# Fitting an antibody to UPF0235 protein FIV46_04885

A loop proline, with antibody phenylalanines gathered around it, marks this site on the target, UPF0235 protein FIV46_04885 from Alphaproteobacteria. All structures and outcomes here are computed predictions rather than measurements.

Target: MTVLIRKTKSSVLLPVRLTPNASKNELGDVERDAAGQQVLKARVTVVPEKGKANKALVKLLSKELGIPASQISVASGATNRNKQIEISGDPDDLFTQITDWMKGRST

Starting antibody Fv: VH: QVQLVQSGAEVKKPGASVKVSCKASGYTFTSYYLNWVRQAPGQGLEWMGEILPKVGKTYYDEKFQGRVTMTRDTSISTAYMELSRLRSDDTAVYYCARVGGGNFWNFKYWGQGTTVTVSS VL: DIQMTQSPSFLSASVGDRVTITCRASQSIINFLAWYQQKPEKAPKRLIYKASTLSSGVPSRFSGSGSGTEFTLTISSLQPEDFATYYCQQFYEKPKTFGQGTKLEIK

Predicted complex (target, then binder):
């Protein structure tokens, strides 16, 4: 399952739907939202205080993708479960890296 | 070959400002963050902040917030760091630095350094 | 902010010695840690990145290890040109803090 990853001139954008107050920290599958757009599901154990959940999401993405947290930010949806995550860096390298990571998760 | 060439040494009085330049060559200037690091005499390295030249986005260490401004001119592939309201403890060598291959790896490329001396 | 503490701050050793410098982070930085060598009046030179990956052109007597909060730089057989100051740096979060340095001098 491939997430729709958009390149910008200096980053990639990764749509994420975050479920806080979950039983464990994990990245889930790609789903389609109501508009038919692909989104990566994510779960974090912290309570849904906006700053804590976003920080936990960034940490989870950093660990799973092997990308420093300093390169990962919430570009939009800071108070919304549906978020655009910006990953700063060379967009072609990042696109390849994240696409390969997604492939490695599929069965 | 990646090169970062900095402007020459500066002597300033307390209360003045200094603007250090870092001219980049050998790579696509707009694609990589440039970082500024300083080192006071006999002291360790201190990260000051970063700029993404493509859009001019910056992030400053809190201790410099309000005194430092990082800018760039993409037409001449040059980044700038300006420090205002100088104090004697701002006496240091100031470096610009860029990450290595890949997007996240630490500073492989360094400018030669610019000595700034602040004395009354 | 993530604090980086190096030990020792000062080390006296002889040519041919095996030396080890440690760097401790105040919170996990996974493996987003680099080591630099700096000689007097010179810019720092990157030795190791990603905790254990040797930079191009750096002699194989240098090695790095560790993850999480504890990291080491090892020089397996000290050479005359290795007398310098060594810094660790985390780049997991901003600000991208350095350790205070370890000065390595000839005994």
């Amino acid at each position: 399952m491939t997430v729709l990853i958009r390149k910008t001139k200096s980053s990639v954008l990764l749509p994420v739907r975050l479920t806080p107050n979950a039983s464990k920290n994990e990245l889930g599958d790609v789903e389609r939202d109501a508009a038919g757009q692909q989104v990566l599901k994510a779960r974090v154990t912290v309570v849904p205080e906006k700053g804590k959940a976003n920080k936990a999401l960034v940490k989870l993405l950093s660990k799973e993708l092997g990308i420093p947290a300093s390169q990962i930010s919430v570009a939009s949806g800071a108070t919304n479960r549906n978020k655009q995550i910006e990953i700063s860096g060379d967009p072609d390298d990042l696109f390849t890296q994240i696409t390969d990571w997604m492939k490695g998760r599929s069965t | 070959q990646v090169q970062l060439v900095q402007s020459g040494a500066e002597v300033k009085k307390p209360g003045a400002s200094v603007k250090v330049s870092c001219k980049a060559s050998g790579y696509t200037f707009t694609s990589y963050y440039l970082n500024w690091v300083r080192q006071a005499p006999g002291q360790g390295l201190e990260w000051m902040g970063e700029i993404l030249p493509k859009v001019g986005k910056t992030y400053y260490d809190e201790k410099f917030q309000g005194r430092v401004t990082m800018t760039r001119d993409t037409s001449i592939s040059t980044a700038y760091m300006e420090l205002s309201r100088l104090r004697s403890d701002d006496t240091a060598v100031y470096y610009c630095a860029r990450v290595g291959g890949g997007n996240f790896w630490n500073f492989k490329y360094w400018g030669q350094g610019t000595t700034v001396t602040v004395s009354s | 902010d993530i604090q980086m503490t190096q030990s020792p701050s000062f080390l006296s050793a002889s040519v041919g010695d095996r030396v080890t410098i440690t760097c401790r982070a105040s919170q996990s930085i996974i493996n987003f840690l680099a080591w630099y060598q700096q000689k007097p009046e010179k810019a720092p030179k990157r030795l190791i990145y990603k905790a254990s990956t040797l930079s191009s052109g750096v002699p194989s007597r240098f090695s790095g290890s560790g993850s999480g909060t504890e990291f080491t730089l090892t020089i397996s057989s000290l050479q005359p040109e290795d007398f310098a100051t060594y810094y660790c740096q985390q780049f997991y979060e901003k600000p991208k803090t350095f350790g205070q340095g370890t000065k390595l001098e000839i005994k």

Binder residues are marked HC (heavy chain) or LC (light chain) and numbered sequentially along each chain. Unmarked residues, including that proline, Pro68, are the target's.

## Candidate 1

Problem: Is weaker binding predicted after changing HC glycine 102 to asparagine?

Solution: No, tighter binding is predicted, and the substitution is kept. Glycine only grazes Asp93, whereas asparagine rests against it, probably filling empty space with a suitably polar group.

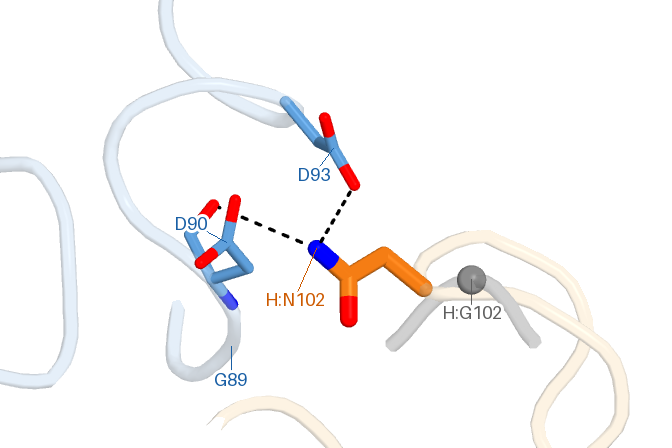
HC glycine 102 (gray) to asparagine (orange), with target Gly89, Asp90 and Asp93 (blue). The close-ups each come from a single predicted structure, whose polar contacts are dashed; some don't hold up in repeat predictions, and the text doesn't count them.

## Candidate 2

Problem: How does changing HC asparagine 103 and HC tryptophan 105 to prolines affect predicted binding?

Solution: Predicted binding is weaker than for candidate 1. HC Pro103 trades a hydrogen bond to Gln97 for contact with Ile67 and Leu94, while HC Pro105 still meets Pro68 and Gln71. The lost bond or a stiffer loop may be responsible.

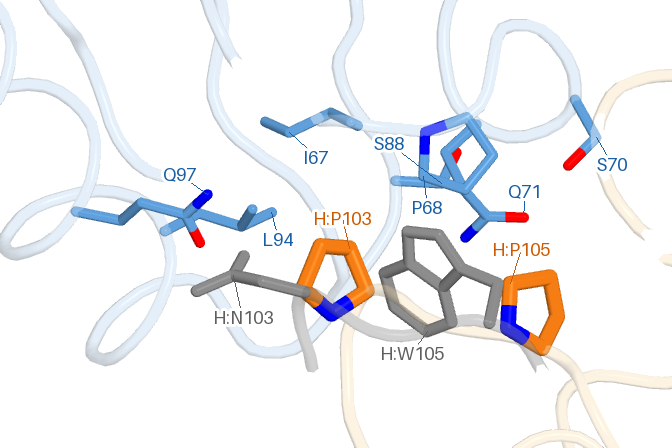
HC asparagine 103 and HC tryptophan 105 to prolines, with Pro68, Gln71, Leu94 and Gln97.

## Candidate 3

Problem: With LC isoleucine 30 to leucine and LC tyrosine 92 to asparagine, how does the binder compare with candidate 1?

Solution: It is predicted to bind far worse. Leucine keeps Lys63 but loses Lys59 and Ser62. Asparagine preserves the backbone hydrogen bonds to Ala69 and Ser70 but replaces packing against Ala69 with another hydrogen bond. Lost packing at either position could explain the drop.

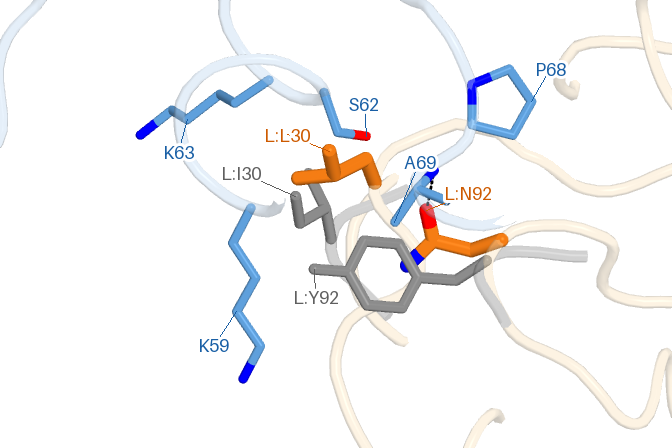
LC isoleucine 30 to leucine and LC tyrosine 92 to asparagine, with Lys59, Ser62, Lys63 and Ala69.

## Candidate 4

Problem: Would one expect HC lysine 54 to alanine to weaken binding?

Solution: Yes, weaker binding is expected than for candidate 1. The lysine lies along Lys9 and hydrogen-bonds to its backbone, despite their like charges. Alanine, apparently too short to substitute, only brushes Lys9 and Ser10.

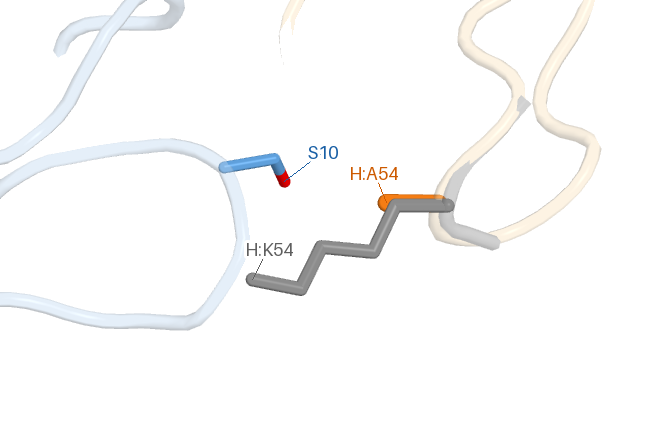
HC lysine 54 to alanine near Ser10, with the old binder laid onto the new pose.

## Candidate 5

Problem: Should LC phenylalanine 32 to serine count as a predicted gain?

Solution: No, it is a large predicted loss. The ring covers Gly66, Ile67 and Pro68, a surface that small, polar serine probably cannot match, although the serine's placement is uncertain.

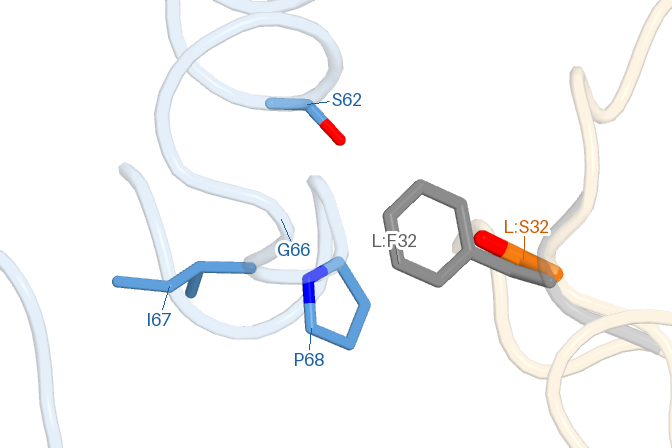
LC phenylalanine 32 to serine, laid onto the earlier pose, with Gly66, Ile67 and Pro68.

## Candidate 6

Problem: Is the target predicted to be held less tightly after HC asparagine 103 to isoleucine and LC tyrosine 92 to phenylalanine?

Solution: Yes, far less tightly in the model. Isoleucine meets Leu94 but gives up the Gln97 hydrogen bond. Phenylalanine keeps tyrosine's contacts, so suspicion falls on the isoleucine, though neither substitution is tested alone.

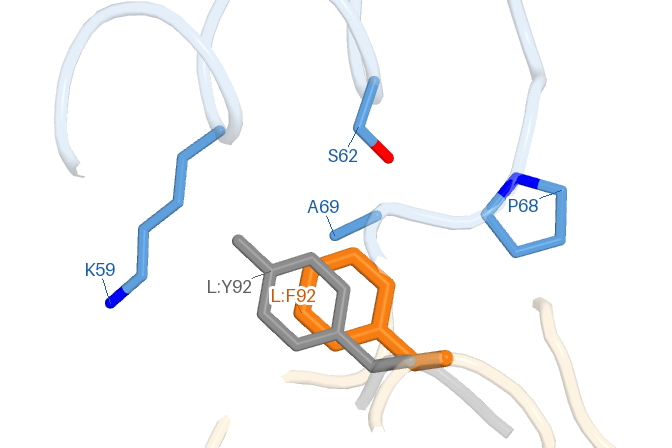
LC tyrosine 92 to phenylalanine, with Pro68 and Ala69.

## Candidate 7

Problem: How is the HC lysine 54 to tyrosine variant predicted to bind, compared with candidate 1?

Solution: Its predicted binding is far weaker. Tyrosine still touches Lys9 but loses the backbone hydrogen bond. Alanine loses it too at less cost, suggesting that bulk adds a penalty.

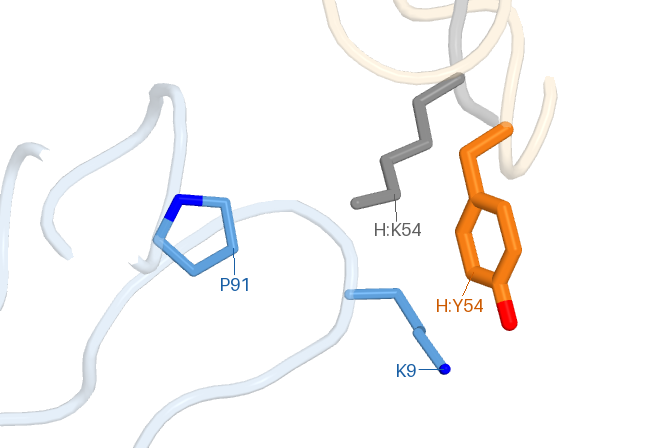
HC lysine 54 to tyrosine, with Lys9 and Pro91.

## Candidate 8

Problem: Following HC serine 31 to aspartate and HC valine 55 to tyrosine, how does the binder fare?

Solution: It is predicted to bind far worse than candidate 1. The serine skims Asp90 and the valine sits against Ser10, but neither replacement can be placed reliably. Charge repulsion from Asp90 and crowding near Ser10 are only possibilities.

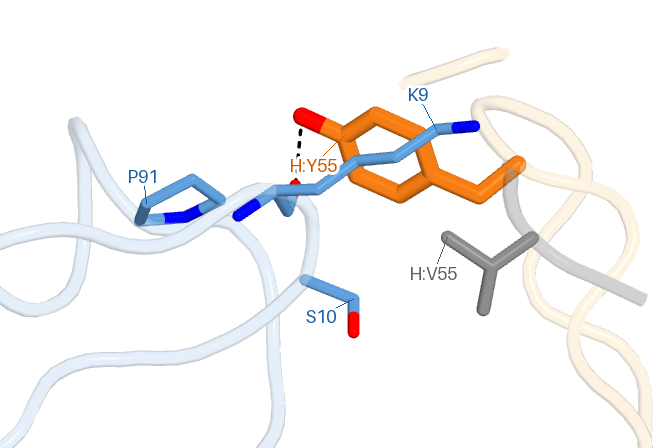
HC valine 55 to tyrosine, with Lys9, Ser10 and Pro91.

## Candidate 9

Problem: Would one anticipate poorer binding from LC serine 28 to glutamine with LC tyrosine 92 to isoleucine?

Solution: Yes, much poorer binding is anticipated. The serine hardly reaches Lys59, whereas the tyrosine pairs its backbone with Ala69 and Ser70. Branched isoleucine might disturb that pairing, but both new residues have uncertain positions.

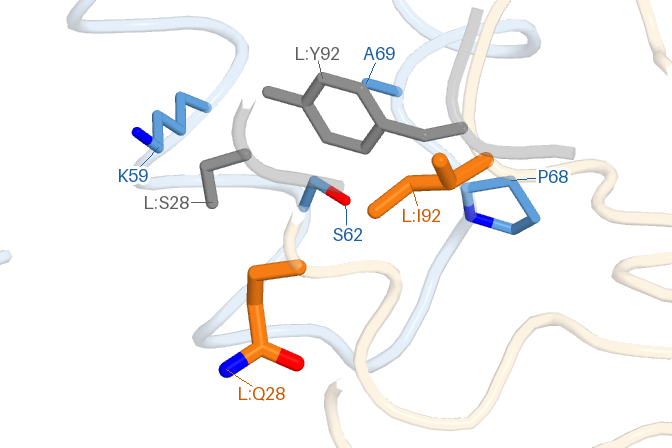
LC serine 28 to glutamine and LC tyrosine 92 to isoleucine, with Lys59, Pro68 and Ala69.

## Candidate 10

Problem: Is HC asparagine 102 to tyrosine with LC glutamate 93 to threonine a predicted gain?

Solution: No, predicted binding falls sharply. Tyrosine keeps Asp93 and adds Gln97, and HC Leu52 gains Gly89. Threonine loses only glancing contacts with Lys55 and Ala69. These contacts do not explain the loss.

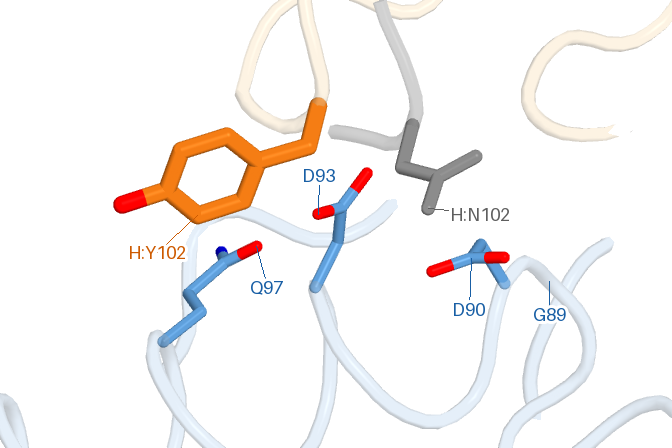
HC asparagine 102 to tyrosine, with Asp93 and Gln97.

## Candidate 11

Problem: Will predicted binding weaken after HC lysine 54 to alanine with HC tryptophan 105 to proline?

Solution: No, predicted binding tightens, and this replaces candidate 1 as the best design so far. Alanine loses the Lys9 hydrogen bond, and proline keeps Gln71 but leaves Pro68. However, HC Asn102 gains a backbone hydrogen bond to Gln71 and contact with Gly89, while HC Asn103 bonds to Asp90's backbone. Since the alanine alone hurts in candidate 4, proline helps in this setting, perhaps by reshaping its loop.

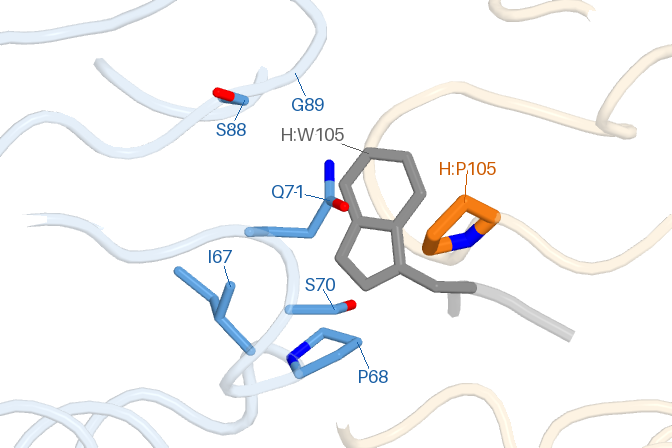
HC tryptophan 105 to proline, with Pro68, Gln71 and Gly89.

## Candidate 12

Problem: How does the HC asparagine 102 to threonine variant compare with candidate 11?

Solution: Its modelled binding is weaker. Threonine touches Asp90 in place of the Gln71 bond and Gly89 contact, and Pro68 passes from HC Phe104 to HC Pro105. Branching near the backbone may shift the loop.

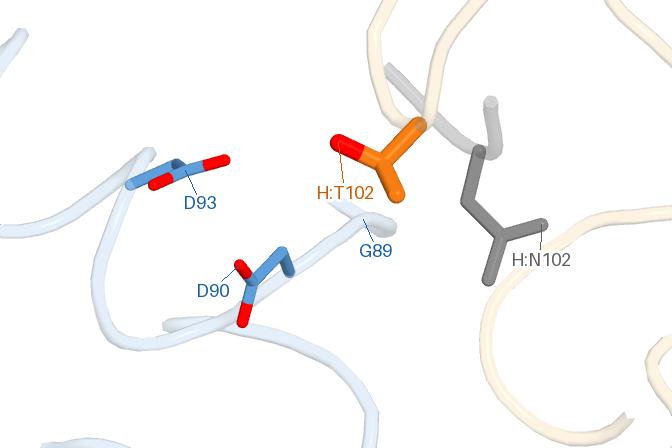
HC asparagine 102 to threonine, with Gly89, Asp90 and Asp93.

## Candidate 13

Problem: After changing LC isoleucine 30 and LC phenylalanine 32 to tyrosines, how does the binder compare with the best design so far?

Solution: It is predicted to bind worse. LC Tyr30 nearly loses Lys63, while LC Tyr32 hydrogen-bonds to the Gly66 and Ile67 backbone but stops packing against Gly66. HC Tyr33 gains a hydrogen bond to Ser88, and HC Lys57 a salt bridge to Glu86. The new polar contacts may not repay the lost packing.

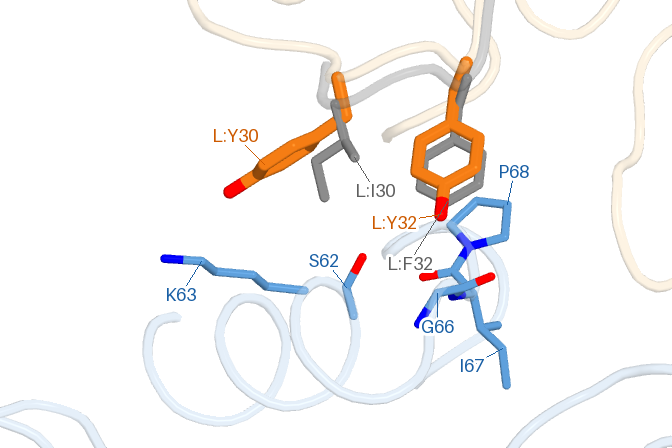
LC isoleucine 30 and LC phenylalanine 32 to tyrosines, with Lys63, Gly66, Ile67 and Pro68.

## Candidate 14

Problem: Would one expect HC asparagine 103 to valine to reduce binding?

Solution: Yes, a large reduction is expected. Asparagine bonds to Asp90's backbone and leans on Leu94. Valine's position is unresolved, but its side chain cannot hydrogen-bond, a plausible cause.

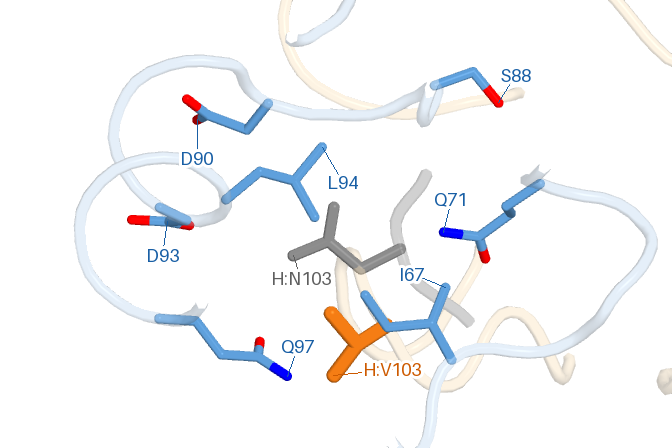
HC asparagine 103 to valine, with Asp90, Leu94 and Gln97.

## Candidate 15

Problem: Should HC serine 31 to phenylalanine with HC proline 105 to threonine be considered a gain?

Solution: No, computed binding drops steeply. Phenylalanine reaches Asp90 and threonine retains Gln71, but HC Asn103 loses Asp90 and Leu94, and HC Phe104 loses Pro68. Either removing the proline or adding the aromatic ring could displace the loop.

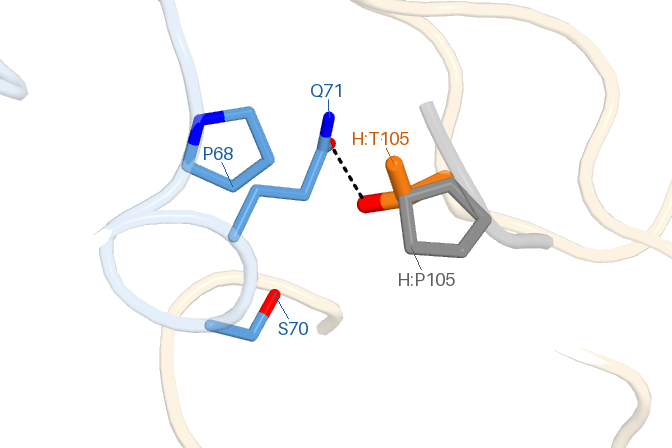
HC proline 105 to threonine, with Pro68, Ser70 and Gln71.

## Candidate 16

Problem: Is looser binding predicted after HC tyrosine 33 to phenylalanine and HC leucine 52 to isoleucine?

Solution: No, predicted binding is tighter than for candidate 11, and both are kept. Where tyrosine grazes Gln71 and Ser88, phenylalanine settles against Ser88 and Gly89. Isoleucine, like leucine, just brushes Ser10, and HC Lys57 gains a salt bridge to Glu86. Dropping the hydroxyl may let the ring sit closer, but the two effects cannot be separated.

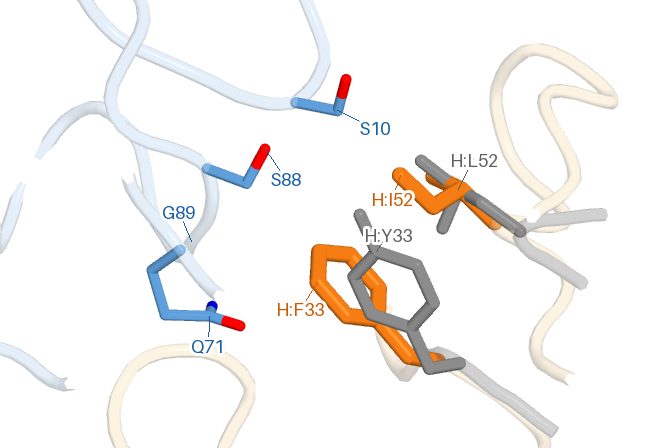
HC tyrosine 33 to phenylalanine and HC leucine 52 to isoleucine, with Ser10, Ser88 and Gly89.

## What this target wants

Candidate 16 is the best overall, with a confidently modelled interface and far better predicted binding than the start. Its new residues are HC Phe33, HC Ile52, HC Ala54, HC Asn102 and HC Pro105.

Final design: VH: QVQLVQSGAEVKKPGASVKVSCKASGYTFTSYFLNWVRQAPGQGLEWMGEIIPAVGKTYYDEKFQGRVTMTRDTSISTAYMELSRLRSDDTAVYYCARVGGNNFPNFKYWGQGTTVTVSS VL: DIQMTQSPSFLSASVGDRVTITCRASQSIINFLAWYQQKPEKAPKRLIYKASTLSSGVPSRFSGSGSGTEFTLTISSLQPEDFATYYCQQFYEKPKTFGQGTKLEIK

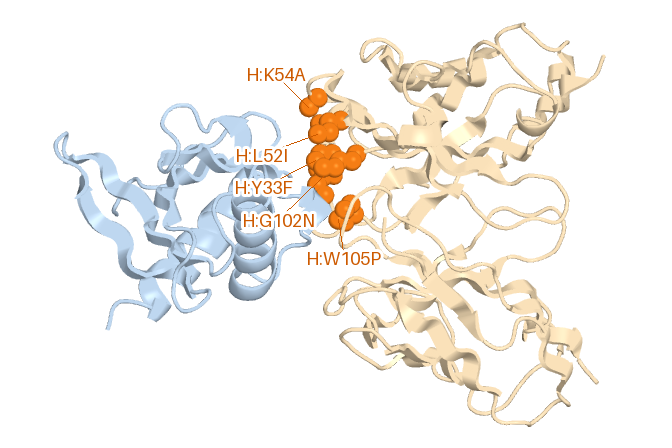
The final complex, with the target pale blue, the binder pale orange and side chains that differ from the start as orange spheres.

The predictions favor aromatic rings around Pro68, supplied by LC Phe32, LC Phe91 and HC Phe104. Alongside them, LC Ile30 offers a nonpolar surface to Lys63, and LC Tyr92 pairs its backbone with Ala69 and Ser70.

Near Gln71, Gly89 and Asp90, they favor compact amides, HC Asn102 and HC Asn103, with rigid HC Pro105 in combination with HC Ala54. Nonpolar HC Phe33 against Ser88 and positive HC Lys57 facing Glu86 extend the interface.

They disfavor a small polar residue at LC 32, tyrosine at HC 54 and nonpolar replacements at HC 103. Every candidate altering LC Ile30 or LC Tyr92 also fares worse, though always with a second substitution. Extra contacts alone do not ensure a predicted gain, so each substitution is best judged together with its neighbours.